The target is a DUF1488 domain-containing protein from an Alphaproteobacteria bacterium, and the sequence used here may represent just one domain. The binder is a 64-residue miniprotein.

Target sequence: MVFFTFPEDARWNVELDAVEFTVLLGEYQGTVRVHRRVFQRMLDQSPTPERCLEAFHLQRTRFELSVERKLRRRQLTDDGNVEINGRDLRERDPRPVTRVDRVCALETR

Starting binder: SRRERERRKRELLRRARRANREIAASGGRPSAELALEFQELQEELYVLFGIDLEEFERIMAAAQ

Predicted complex (target, then binder):
Amino acid sequence: MVFFTFPEDARWNVELDAVEFTVLLGEYQGTVRVHRRVFQRMLDQSPTPERCLEAFHLQRTRFELSVERKLRRRQLTDDGNVEINGRDLRERDPRPVTRVDRVCALETR
Amino acid sequence: SRRERERRKRELLRRARRANREIAASGGRPSAELALEFQELQEELYVLFGIDLEEFERIMAAAQ
Repeated sequence: MVFFTFPEDARWNVELDAVEFTVLLGEYQGTVRVHRRVFQRMLDQSPTPERCLEAFHLQRTRFELSVERKLRRRQLTDDGNVEINGRDLRERDPRPVTRVDRVCALETR
Repeated sequence: SRRERERRKRELLRRARRANREIAASGGRPSAELALEFQELQEELYVLFGIDLEEFERIMAAAQ
């Protein structure tokens, strides 16, 4: 099964000005970064590091699904990590591929 | 056809064994693309041929 895991390790990266967290896919381990400017459009107030992290935690699933989409599409940074931008967050999820969905599709064909 | 299904199964297993070897050769640090391909092949073998995770892992371990 394609299975993504997201440890609870989100943190602020001062050098990159971003929220940073880990994604696991089998033995692959990647770092995900979401720049402060992405949170600017989400927040009523200045996107301080604390507010960005809070916004991330409140909408964690939205960020995680965006990471999954980008990994499935092989949309990686040059160093094999993942960057999430505003467009990624606005994109609708493709229909999730599950065991039930695949079996049903095969039976109808 | 049954012949086509058998060819598909063999192809998927060959690709899975190759990906498994490449993951091992990476020292357990595969690219995202390699890790994804390996899991997609495992899922396809399950969906199409009923090879569950335990059986798949046995096949990969036996294919040194």

The site brings together the target's N-terminal M1, V2 and F4, strand residues L25 and Y28 with G26 and E27 between them, helical L71 and R72, and nearby loop residues R74 and L76. The binder meets it mainly through its second helix and the preceding loop. All structures and outcomes here are computed predictions, with no measured affinities behind them. Substitutions always refer to the binder, and each mutant is compared with the current lead, the best design so far.

## Mutant 1: N20S/E22A/V47L/L48E

N20 and E22, in the first helix, make no lasting contact with the target. In the second helix, V47 rests against the target's R102 and L48 grazes its L106.

The modelled interface improves, and this mutant becomes the current lead. None of the four new residues holds a steady target contact, so the contacts leave the gain unexplained and no single substitution can take credit.

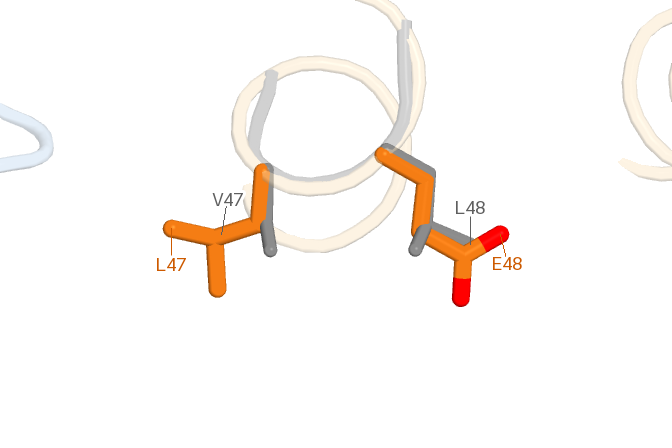
V47L and L48E in superimposed binders, with old side chains gray and new ones orange; target residues, blue in these close-ups, are too distant to appear. These views use one predicted model apiece and draw its polar contacts as dashes; the text counts only contacts that most of the models share.

## Mutant 2: Q42M

Q42, in the second helix, hydrogen-bonds to the backbone of the target's M1. Methionine is similar in length but nonpolar.

The swap is predicted to weaken binding. M42 only brushes M1, and the binder's Q39 also loses its hydrogen bond to the target's F3 backbone. The glutamine amide probably supplies a polar anchor that methionine cannot replace.

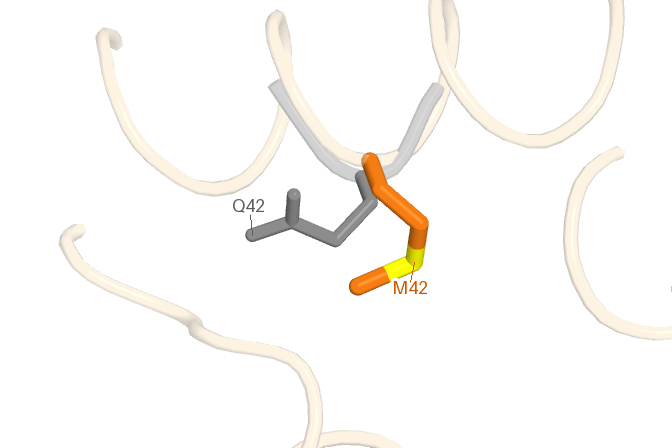
Q42M in superimposed binders, with no target residue near enough to draw.

## Mutant 3: I23M/L36I

I23, in the first helix, lightly contacts the target's E27. L36 sits mid-interface, against the target's V2, L25, R72 and R74.

This pair is expected to hurt badly, and no reliable binding arrangement emerges. Isoleucine branches closer to the backbone than leucine and may fit this central spot poorly, although I23M could also contribute.

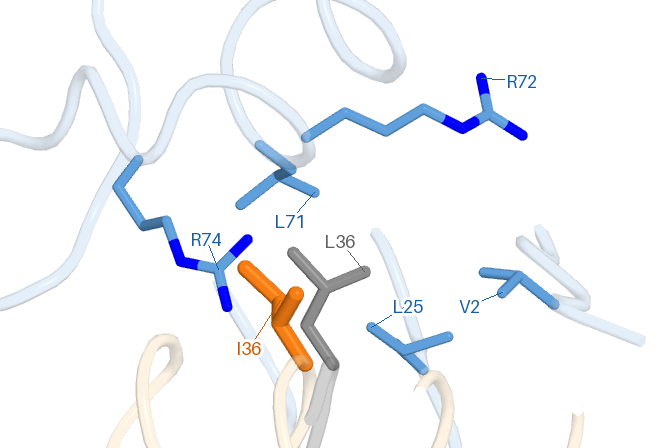
L36I with target residues V2, L25, L71, R72 and R74.

## Mutant 4: Q39Y

Q39, one helical turn beyond L36, touches the target's V2 and hydrogen-bonds to its F3 backbone.

Tyrosine here is expected to enhance affinity, and it joins the current lead. Y39 lies across the target's V2, L25 and G26, while the binder's L36 gains F4 and L71 and lets go of R72. Covering this largely nonpolar patch with a broad ring appears to be worth more than the lost hydrogen bond.

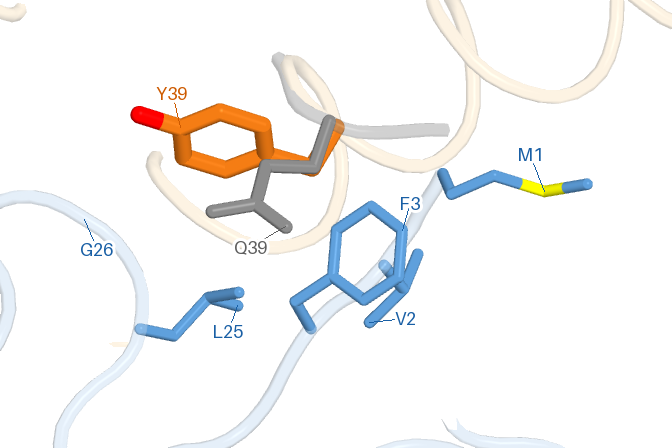
Q39Y with target residues M1, V2, F3, L25 and G26.

## Mutant 5: P30E/E37M

P30, in the loop before the second helix, nestles against the target's E27 and Y28. E37 just reaches the target's R74.

The modelled interface deteriorates sharply, and the binder shifts. E30 has no stable partner and M37 remains marginal. The binder's R29 picks up the target's R74, L76 and D78, but A32 loses L76 and A35 loses L25. Trading a rigid proline for a negative charge near E27 is a plausible cause, though it is not tested alone.

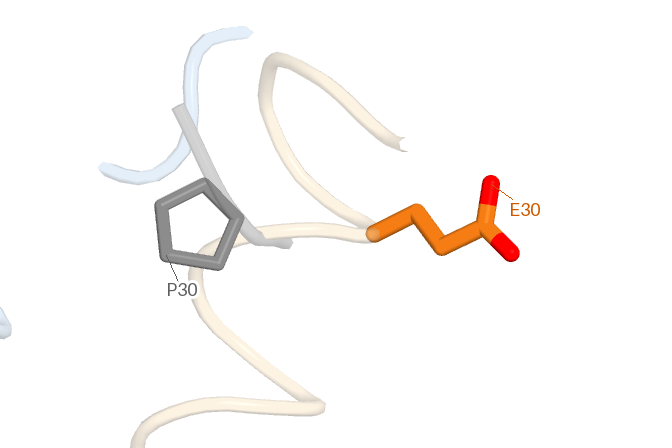
P30E in superimposed binders, with no target residue within drawing range.

## Mutant 6: A32F

A32, early in the second helix, tucks its methyl group against the target's Y28 and L76.

Phenylalanine is predicted to weaken binding severely, leaving the binder's placement uncertain. With only one substitution, the effect can be assigned to this position. The helix probably approaches the target too closely here to accommodate a ring.

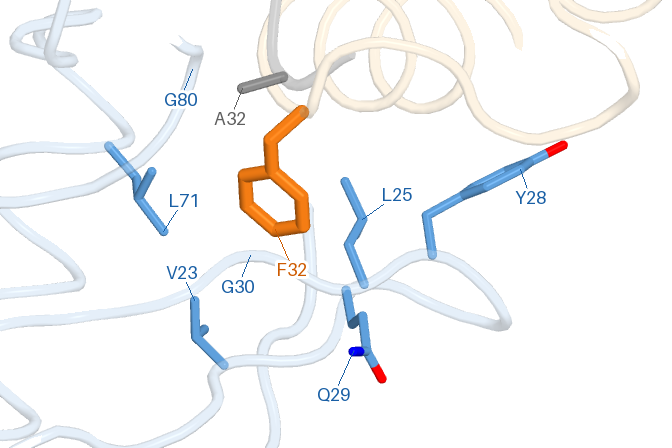
A32F amid target residues including V23, L25, Y28 and L71.

## Mutant 7: P30F/S31E

Both substitutions fall in the binder's loop, where P30 contacts the target's E27 and Y28 and S31 skims Y28.

Affinity is expected to drop steeply, and the complex cannot be modelled with confidence. Losing proline may loosen the loop, as suspected in mutant 5, or the new glutamate may be unwelcome near the target's E27.

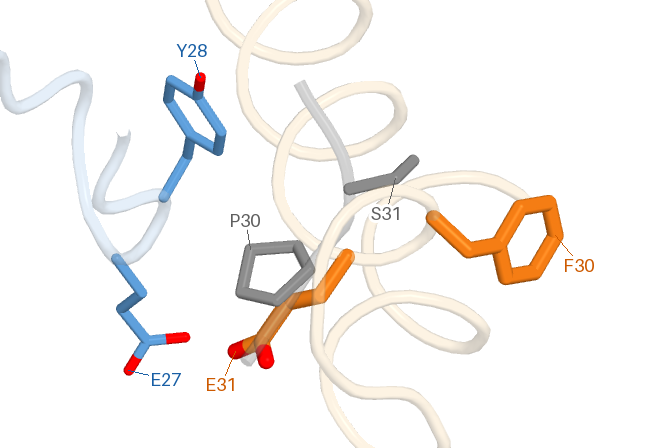
P30F and S31E overlaid on the current lead's pose, beside target residues E27 and Y28.

## Mutant 8: I23V/E33L/A35D/E43D

I23 and E33 have glancing contacts with the target's E27 and L76, respectively. A35 sits against the target's L25, and E43 against its M1.

Together these are expected to hurt greatly, with no dependable docking position. A35D is a natural suspect because it puts a charge against a leucine, but the four effects cannot be separated.

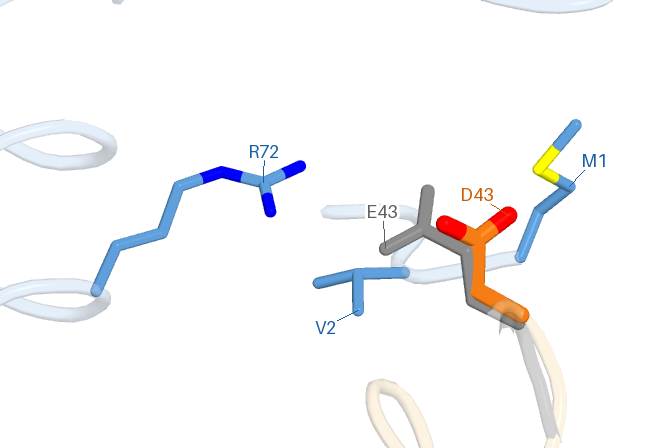
E43D overlaid on the current lead's pose, with target residues M1, V2 and R72.

## Mutant 9: Y39E

Y39 covers the target's V2, L25 and G26. Glutamate offers a smaller, negatively charged side chain.

Predicted binding weakens markedly and the pose moves. E39 merely skims those residues and M1. Elsewhere, the binder's P30, L36 and Y46 lose the target's Y28, F4 and M1, respectively. A carboxylate seems poorly suited to this nonpolar patch, and the scattered losses suggest that the ring helps seat the whole helix.

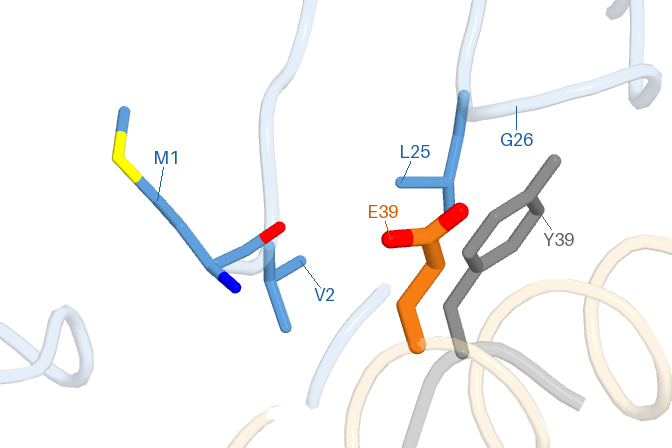
Y39E with target residues M1, V2, L25 and G26.

## Mutant 10: E43Y

E43, a turn beyond Y39, lies alongside the target's M1.

The substitution is expected to reduce affinity. Y43 still contacts M1, but the binder's Y46 no longer does. The added ring may compete with its neighbor for the same methionine.

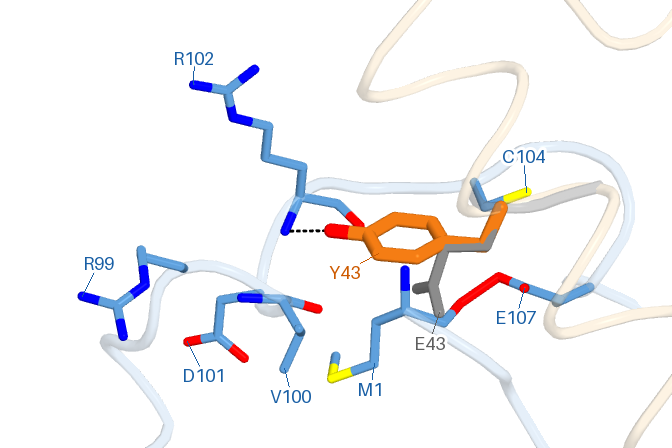
E43Y in superimposed binders, near target residues including M1, R99, V100 and R102.

## Mutant 11: A32P/L36I

A32 meets the target's Y28 and L76, while L36 now touches its F4, L25, L71 and R74.

The modelled interface deteriorates drastically, and no trustworthy pose is found. Proline could distort the start of the helix, and L36I again may fit poorly. Both mutants containing L36I carry a second substitution, so the case against it remains circumstantial.

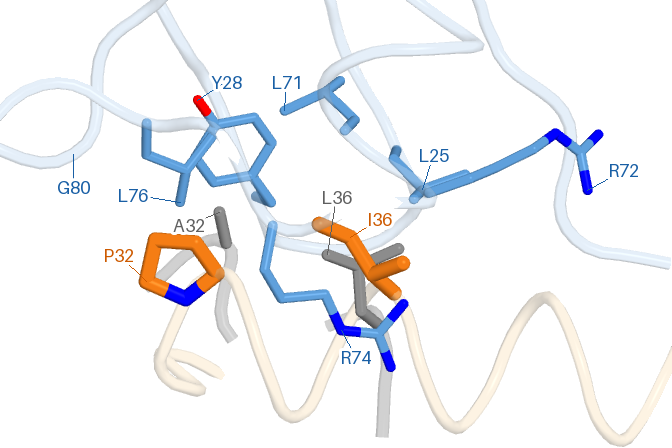
L36I and A32P with target residues including L25, Y28, L71, R74 and L76.

## Mutant 12: A32V/E33Q/E37R/E40M

A32 contacts the target's Y28 and L76, and E33 and E37 graze its L76 and R74, respectively. E40 touches the target's V2 and forms a salt bridge with R74.

A large loss of affinity is predicted, with the binding geometry unresolved. Removing three negative charges and adding a positive one likely suits the arginine-bearing site poorly. Valine may also crowd position 32.

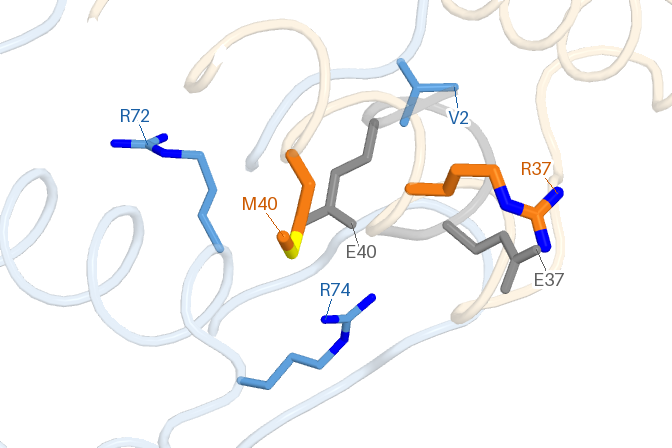
E40M and E37R with target residues V2, R72 and R74.

## Mutant 13: E37R/Y39F

E37 sits at the fringe of the target's R74. Y39 rests on its V2, L25 and G26, and phenylalanine removes only the hydroxyl.

The combination is expected to hurt substantially. The binder shifts, with F39 contacting the target's V2, F3, F4, L25 and R72, and R37 still grazing R74. The binder's E33 gains a salt bridge to R74, but A32 loses L76, and both E43 and Y46 lose M1. The missing hydroxyl, charge repulsion or both could be responsible.

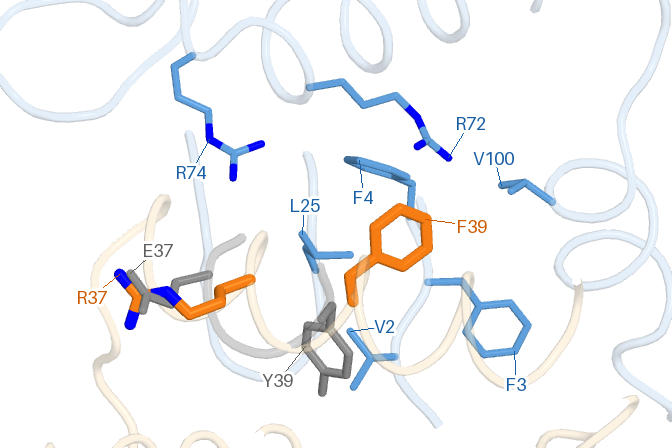
Y39F and E37R with target residues including V2, F4, L25, R72 and R74.

## Mutant 14: Y46I/D52T

Y46, farther along the second helix, leans on the target's M1. D52, in the following loop, has no persistent target contact.

The pair is predicted to strengthen binding, and both substitutions enter the current lead. I46 keeps the M1 contact, while T52 makes no steady one. A compact aliphatic side chain may suit the methionine better, but the contacts do not settle which substitution helps.

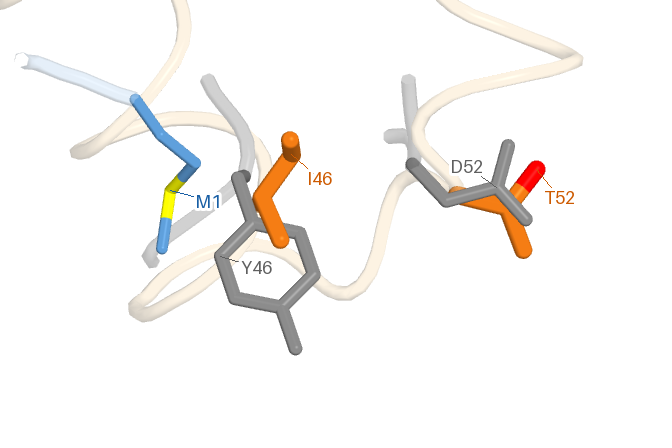
Y46I and D52T with target residue M1.

## Mutant 15: G28K/A32L/E37D/Y39F

The binder's loop residue G28 brushes the target's E27, and E37 brushes its R74. A32 touches the target's Y28 and L76, while Y39 now spans its M1, V2, L25 and G26.

The modelled interface deteriorates considerably, even though D37 forms a salt bridge with R74. K28 finds no steady partner, L32 contacts the target's Y28 and L71, and F39 contacts its L25 and Y28. Extra bulk at 32 and the ring's departure from M1 and V2 may both contribute.

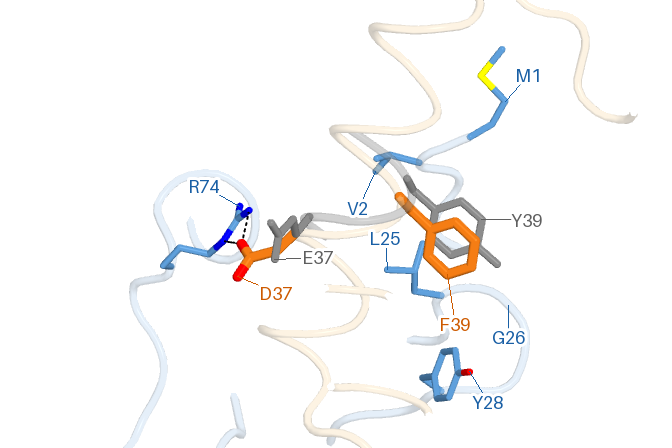
Y39F and E37D with target residues M1, V2, L25, G26, Y28 and R74.

## Mutant 16: Y39R

This substitution puts a long, positively charged side chain where Y39 covers the target's M1, V2, L25 and G26.

Arginine is expected to reduce affinity sharply. The binder adopts a different pose, in which R39 forms a salt bridge with the target's E8 and presses against the like-charged R60. Alongside Y39E, this suggests that the original patch disfavors either charge.

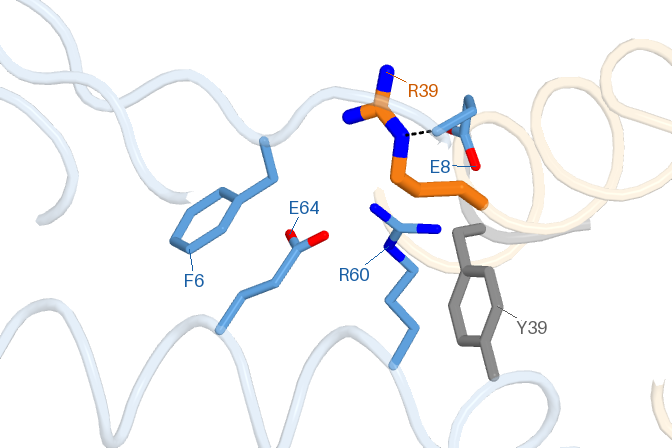
Y39R in superimposed binders, with target residues F6, E8, R60 and E64.

## Mutant 17: A32G/E33S/E37I/Y39L

A32 contacts the target's Y28 and L76, E33 rests on its L76, and E37 skims its R74. Y39 lies over the target's M1, V2, L25 and G26.

Binding is predicted to be far weaker, again in a different pose. G32 only grazes the target's L25 and Y28, S33 and I37 graze its R74, and L39 contacts its V2 and F4. Smaller side chains may leave the site underfilled, and glycine may destabilize the helix.

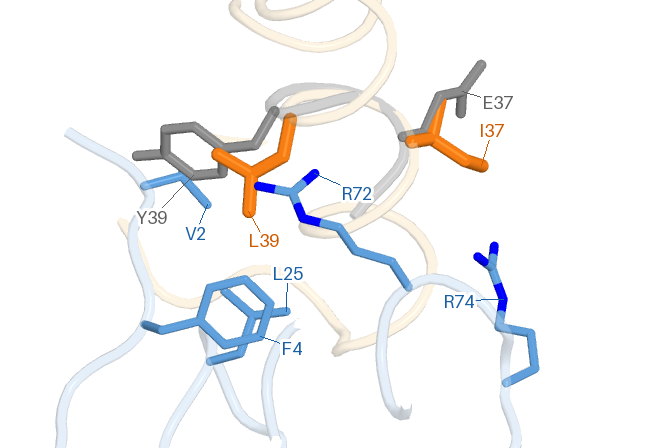
Y39L and E37I in superimposed binders, with target residues V2, F4, L25, R72 and R74.

## What the predictions favor

The best design overall is mutant 14, which carries N20S/E22A/Q39Y/Y46I/V47L/L48E/D52T. Its modelled interface is confident and much improved over the start.

Final binder: SRRERERRKRELLRRARRASRAIAASGGRPSAELALEFYELQEELILEFGITLEEFERIMAAAQ

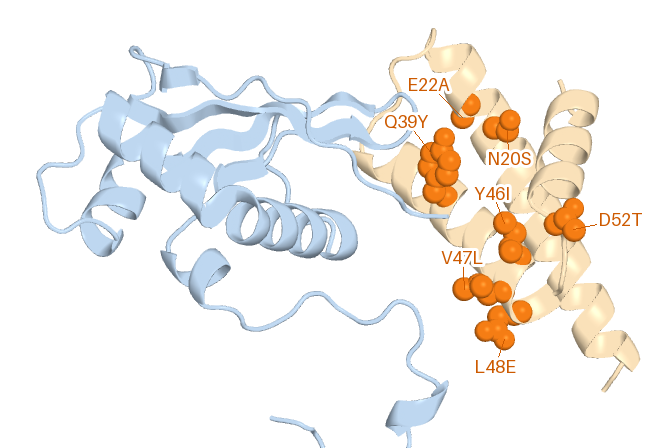
The final complex, with the target pale blue, the binder pale orange and side chains that differ from the start as orange spheres.

The predictions favor a closely seated helix with tyrosine at binder position 39, covering the target's M1, V2, L25 and G26. Single substitutions also support a small alanine at 32, against the target's Y28 and L76, and a hydrogen-bonding glutamine at 42. The binder's E43, I46 and L47 surround the target's M1.

Evidence from combined substitutions more tentatively favors keeping the binder's P30 against the target's E27 and Y28, A35 against L25, L36 against L25, L71 and R74, and acidic E40 paired with R74.

The clearest things to avoid are a charge at 39, a bulky ring at 32 or 43, and loss of the amide at 42. Isoleucine at 36 and arginine at 37 are also suspect. In these models, a new salt bridge does not rescue a binder whose packing along the site has been disturbed.